User: The target is a DUF6247 family protein from Nocardiopsis, possibly just one domain: MPADTPIIPQPEATPEALREAVSVLAPERLGEFQRELSRAEADQRASPGMQPLRVFSAKWSQFAALHRFPERSERMRSLEASLATEADPAKSREAIRAISDLLAEVDAEITFGARSARPNAH

The starting design is a 91-residue minibinder: SKSIKEVAKEQVGEGYDYGDVDVDKLNLEQLEELAHELAKVSGDLEGWVRILKKLDKMLDEAESEEEKREILEVMKEAVELWREMVERPEQ

Predicted starting complex, target first:
């Protein structure tokens, strides 16, 4: 059983909930968050078929899922750094597998969080 | 060979979601193309995981060092595309 405690629960995929999450997890990125939200809103009006608000929400939901566990965020960063400098294909493969496993864990949490926020998923 | 857009249309139909594409039938070029399309539409994380797991399986089946190197490069590219989608500040 993991002893890791998240800083916050997985937020709902709404601009307000995601903004609150970013303010806690990475306040230095709030400016970027707001600019991207404003752009997504404008793009949604211009080209709604591209679904830029969904794209925005999917990005920041993944960001929150990664960063709400400090050890997970640090492990991902460390794996990417080692991959960037690794010349041995076997070690590169090991790093990529570890990244893939982490992403699968994050995916499960995003899916579970969405179901909890909207319990009528069935 | 078919583009990933043609594959998605055939597999999923109109209004296709790249995250629903069956990766088991894709070759390396198609998997690379799929990763780029997922980055454009901010595909669900399940899609990224499926691409990476398929590529890893292809590494197990690869018979030459050149093929392994090519697959690893696509895997590295997929990770970078996902990370740029999630982490890159707007330029």

Where do they meet?

Model: On a mostly helical target surface, where nonpolar V55, F63, I96, I99 and L103 lie among charged residues such as R29, K59, R93, R97 and D107. The binder engages it mainly through helices 3 and 4. All structures and outcomes here are computed, with none measured experimentally.

User: Trial 1 is S42I+R88N. The binder's S42, in helix 2, rests against the target's V55, and its loop residue R88 grazes R29, E32 and K59. What happens?

Model: The variant scores below the starting design, which remains the incumbent. I42 still meets V55, while N88 no longer reaches K59. These small differences don't explain the decline.

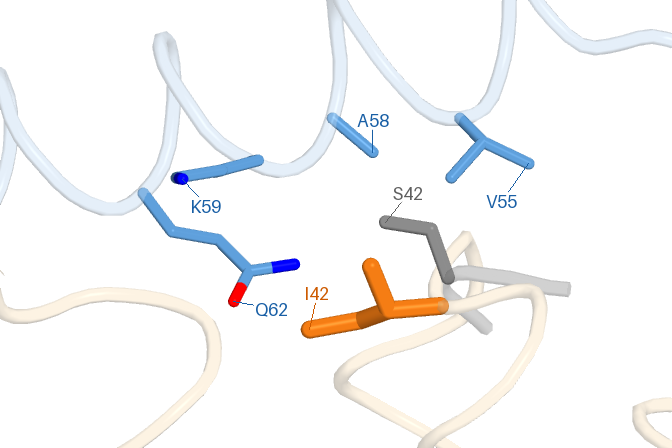
S42I near V55, A58, K59 and Q62, with the old side chain gray, the new one orange and target residues blue. In every panel, a dashed line is a polar contact in that particular model; some don't hold up in repeat predictions, and the text doesn't count them.

User: Trial 2 is L72R+V79N, in helix 4. L72 lies against the target's P89, S92 and R93, and V79 against I99.

Model: Predicted binding is greatly reduced, and the variant cannot be placed reliably. Putting charged and polar groups into nonpolar packing probably costs too much, though either substitution could be responsible.

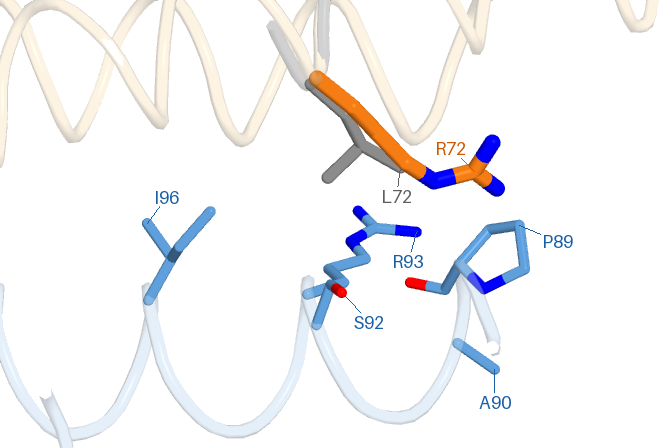
L72R near P89, A90, S92, R93 and I96, with the variant overlaid on the earlier pose.

User: What about trial 3, S42R+D60A? S42 touches V55, and D60, in helix 3, forms salt bridges with the target's R93 and R97.

Model: The calculation disfavors it. R42 keeps the V55 contact, but A60 only brushes R93, and the binder's D56 loses its backbone hydrogen bond to R93. Removing an acid beside these arginines is a plausible cause, though not isolated.

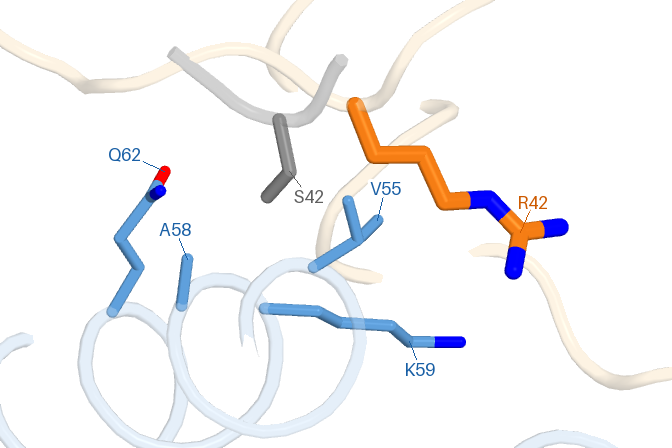
S42R with the target's V55, A58, K59 and Q62.

User: Trial 4 is M85R. M85, in helix 4, lightly touches the target's K59 and Q62.

Model: Predicted binding is essentially unchanged. Backbone hydrogen bonds appear between R85 and K59 and between the binder's V86 and the target's R29. Placing a positive charge near K59 may offset them.

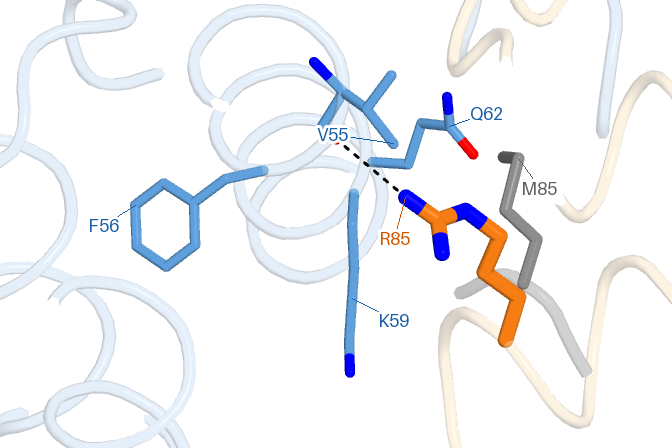
M85R beside the target's V55, F56, K59 and Q62.

User: Trial 5 is D56T+E87S. D56, in helix 3, pairs with the target's R93 and R97, hydrogen-bonds to R93 through backbone and lies against R97. Loop residue E87 pairs with R29 and hydrogen-bonds to H67.

Model: This scores far below the incumbent, with no dependable binding geometry. Both substitutions remove acids facing arginines, so lost charge pairing is a likely reason, but their shares cannot be separated.

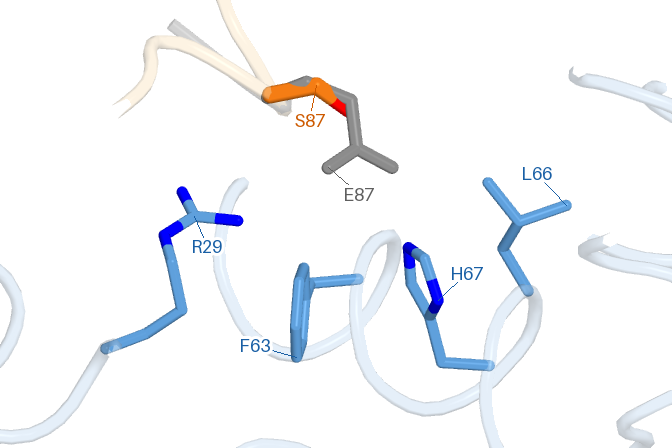
E87S with the target's R29, F63, L66 and H67.

User: And trial 6, E90Y? E90, in the binder's terminal loop, skims the target's E32 and R35.

Model: It scores level with the incumbent. Y90 makes no lasting contact, suggesting that the ring has nowhere to settle.

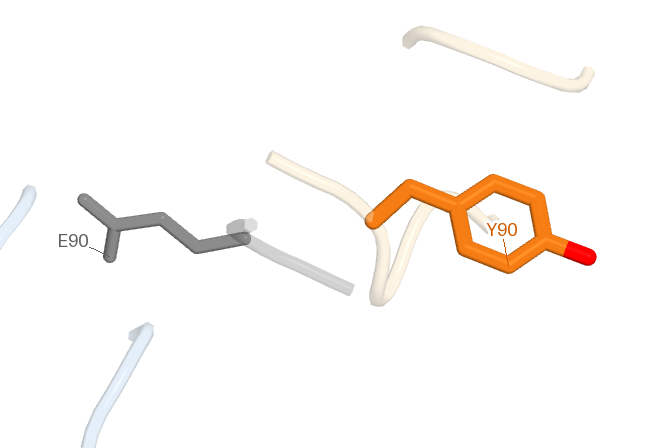
E90Y, with the old binder overlaid on the new pose and no target residue near enough to draw.

User: Trial 7 is R88W+E90D. R88 grazes the target's R29, E32 and K59, and E90 grazes E32 and R35.

Model: The calculation has no real preference. W88 settles against E32, while D90 holds no contact. A ring resting on a charged surface residue probably adds little.

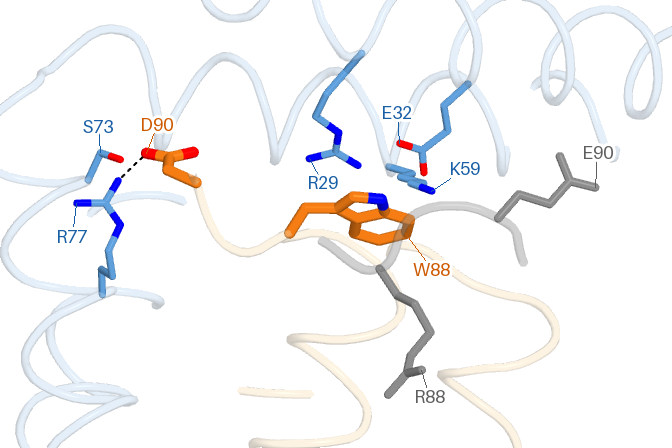
R88W and E90D with the target's R29, E32, K59, S73 and R77, the old binder overlaid on the new pose.

User: Trial 8 is E90A, replacing the glutamate that skims E32 and R35.

Model: Again, predicted binding is about the same. A90 has no persistent partner, so the glutamate's faint contacts seem dispensable.

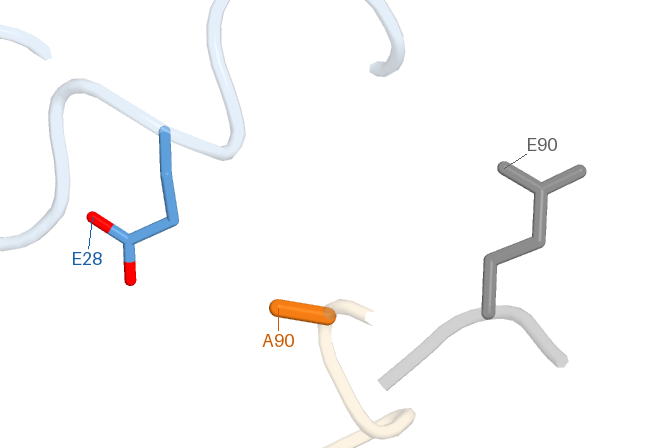
E90A and the target's E28, with the old binder overlaid on the new pose.

User: Trial 9 is S42A+P89R. S42 meets V55, and loop residue P89 just reaches the target's R29 and E32.

Model: Neither design is clearly favored. A42 brushes V55, A58, K59 and Q62, and R89 finds no stable partner. Apparently neither the hydroxyl nor the proline is essential.

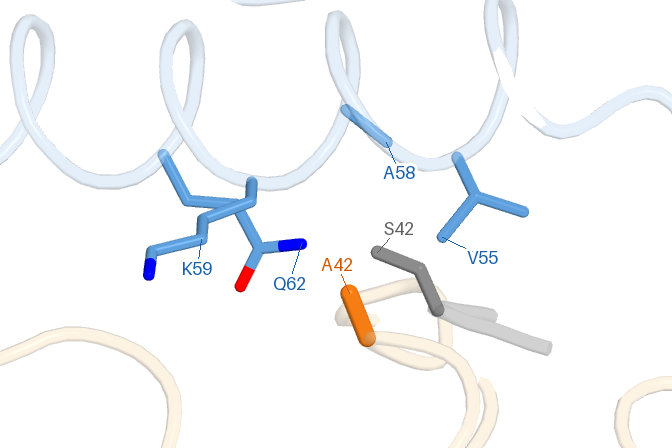
S42A among the target's V55, A58, K59 and Q62.

User: How does trial 10, D44M, fare? D44, in the loop before helix 3, has slight contact with the target's R54.

Model: Predicted binding is reduced. M44 only grazes R54, V55 and Q62. Elsewhere, the binder's V86 gains a backbone hydrogen bond to R29, and its E46 is no longer near the like-charged D107. Both sound helpful, so the contacts leave the loss unexplained.

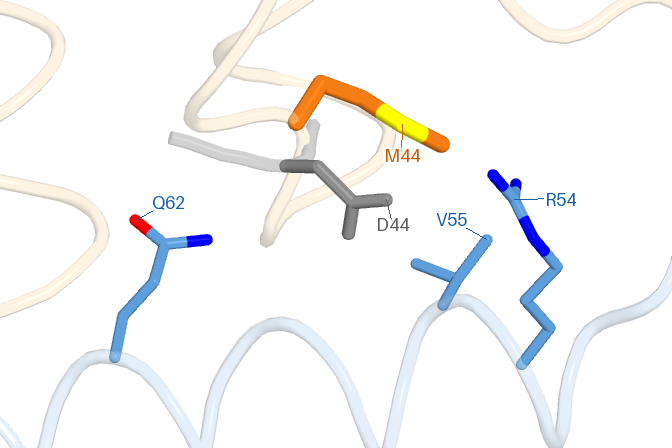
D44M near the target's R54, V55 and Q62, with the old binder overlaid on the new pose.

User: Trial 11 is L45I+K53T, in helix 3. L45 nestles against the target's L103, V106 and D107, and K53 forms a salt bridge with D101.

Model: The pair scores about even with the incumbent. I45 keeps those contacts and adds Q62, while T53 loses the bridge and just reaches S100. Isoleucine appears to serve as leucine does, and the bridge looks expendable, unless the effects cancel.

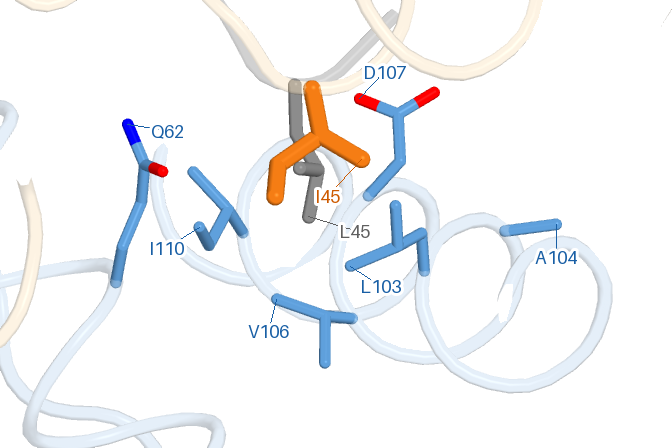
L45I among the target's Q62, L103, A104, V106, D107 and I110.

User: Trial 12 is S42K+E87R. S42 touches V55, while E87 bonds with R29 and H67.

Model: There is no appreciable change in predicted binding. K42 sits near the target's positive R54, and R87 has no steady partner. The binder's W82 gains contact with L66, and V86 loses F63. Since E87 can go here, D56T becomes the likelier cause in trial 5.

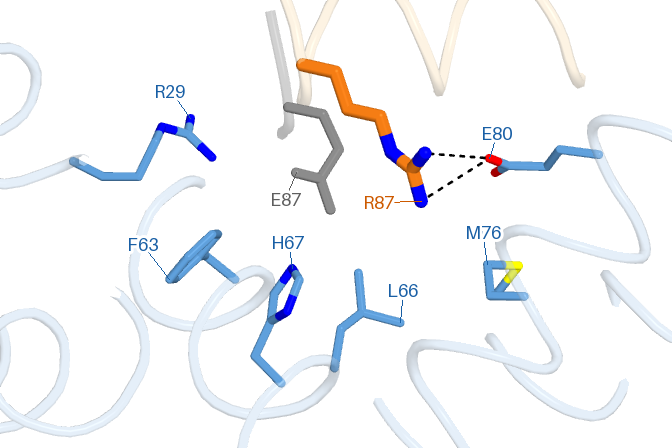
E87R with the target's R29, F63, L66, H67, M76 and E80.

User: Trial 13 is D60Y+R88H. D60 pairs with R93 and R97, and R88 lightly touches R29, E32 and K59.

Model: This variant is disfavored. Y60 merely brushes R93, and H88 brushes R29 and E32. The binder's V79 gains contact with E80, but D56 loses its backbone hydrogen bond to R93 and its packing against R97. As in trial 3, replacing D60 coincides with a loosened D56, suggesting that the aspartates work together.

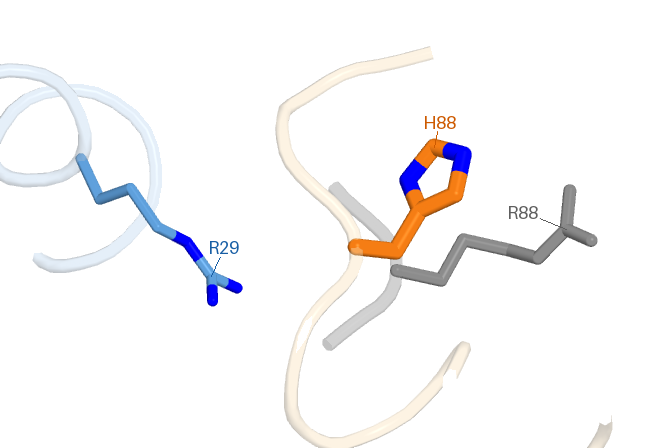
R88H beside the target's R29.

User: Trial 14 is E90F, at the residue skimming E32 and R35.

Model: It scores much like the incumbent, still the starting design. F90 forms no consistent contact, probably because the chain end lies outside the main interface.

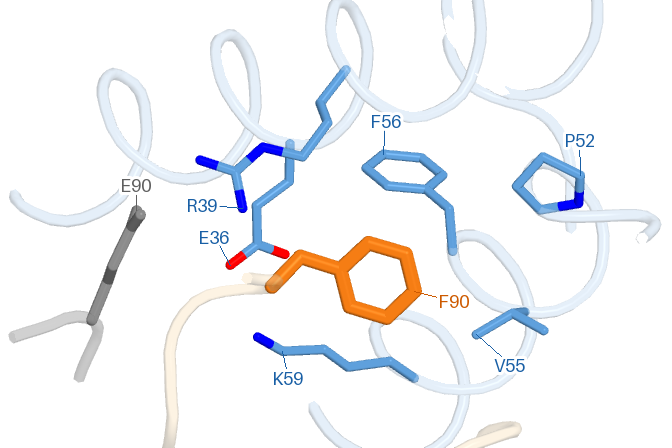
E90F with the target's E36, R39, P52, V55, F56 and K59, the old binder overlaid on the new pose.

User: Trial 15 is M85F, replacing the methionine that grazes K59 and Q62.

Model: Predicted binding is improved, and this becomes the incumbent. F85 sits snugly against the target's V55, A58 and K59. A rigid ring probably covers the two small nonpolar residues and the lysine's hydrocarbon stem better than flexible methionine or arginine does.

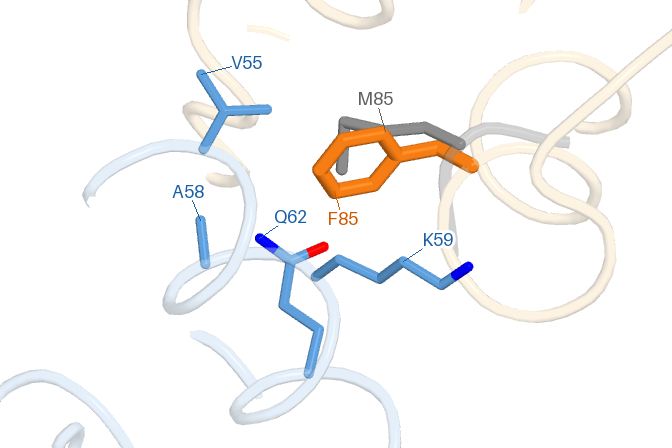
M85F with the target's V55, A58, K59 and Q62.

User: Trial 16 adds D44S+E46R. In this incumbent, D44 has no regular partner, and E46, in helix 3, lies near the target's negative D107.

Model: The calculation favors it, so both substitutions are carried forward with M85F. S44 also lacks a partner, and R46 just touches D107. The binder's R88 now rests against E32, near the positive R35, while E87 loses its bonds to R29. Relieving repulsion with D107 may help, but that proximity also vanishes in disfavored trials 3 and 10, and neither substitution is tested alone.

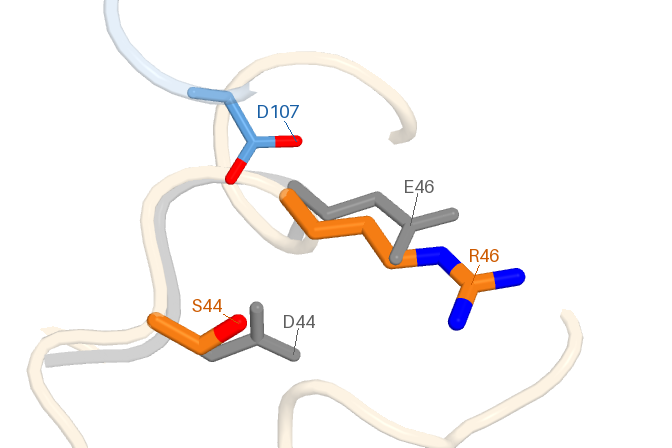
E46R and D44S with the target's D107.

User: Trial 17 is D56Y+V79L. D56 bonds with R93 and R97, and V79 meets I99.

Model: It scores below the incumbent. Y56 lies against both arginines without the salt bridges or hydrogen bond, and L79 still meets I99. The binder's E87 regains its R29 bridge, but R88 loses E32, R83 loses its packing against E80, and E90 nears the target's negative E36. Losing the aspartate is a likely cost, though the larger leucine may contribute.

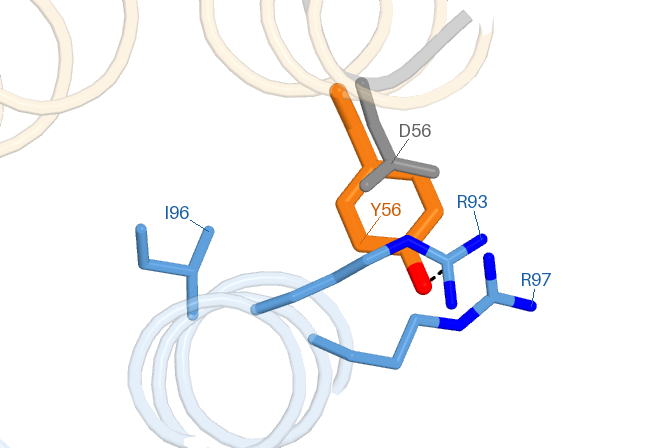
D56Y with the target's R93, I96 and R97.

User: Trial 18 is E90S. E90 has no lasting contact in the incumbent.

Model: Predicted binding is effectively unchanged, so the incumbent stays. S90 grazes the target's E32, the binder's E87 pairs with R29 again, and R88 leaves E32 and R35. This loop seems to trade contacts at little cost.

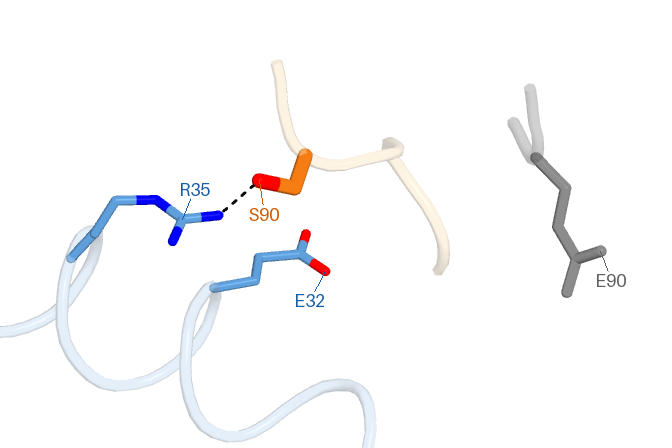
E90S near the target's E32 and R35, with the old binder overlaid on the new pose.

User: Which design is best overall?

Model: The one carrying D44S+E46R+M85F, which scores far above the start and has a confidently predicted interface: SKSIKEVAKEQVGEGYDYGDVDVDKLNLEQLEELAHELAKVSGSLRGWVRILKKLDKMLDEAESEEEKREILEVMKEAVELWREFVERPEQ

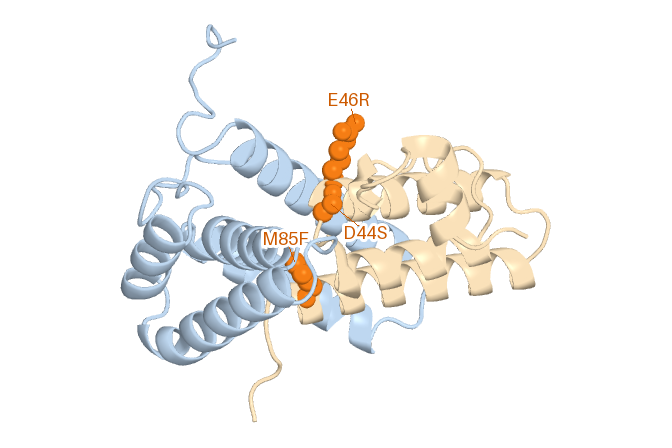
The whole final complex, with the target pale blue, the binder pale orange and side chains differing from the start as orange spheres.

User: What does this target want from a binder?

Model: The predictions favor nonpolar side chains along its helices: binder L45 and V49 against L103, L72 against P89, M75 against I96, and V79 against I99. W82 covers M76 and L103 and hydrogen-bonds to Q62, while V86 meets F63. Several of these are never varied, so their importance is inferred from structure. The clearest gain is phenylalanine at binder position 85, over V55, A58 and K59.

They also favor aspartates at binder positions 56 and 60, facing the target's R93 and R97. Every variant lacking either is disfavored, though each has a second substitution. Serine at 44 and arginine at 46, the latter near D107, are favored as a pair.

The calculations argue against making 72 and 79 polar together, and against methionine at 44. Substitutions at binder positions 87 to 90 yield no predicted gain, even when they add a contact.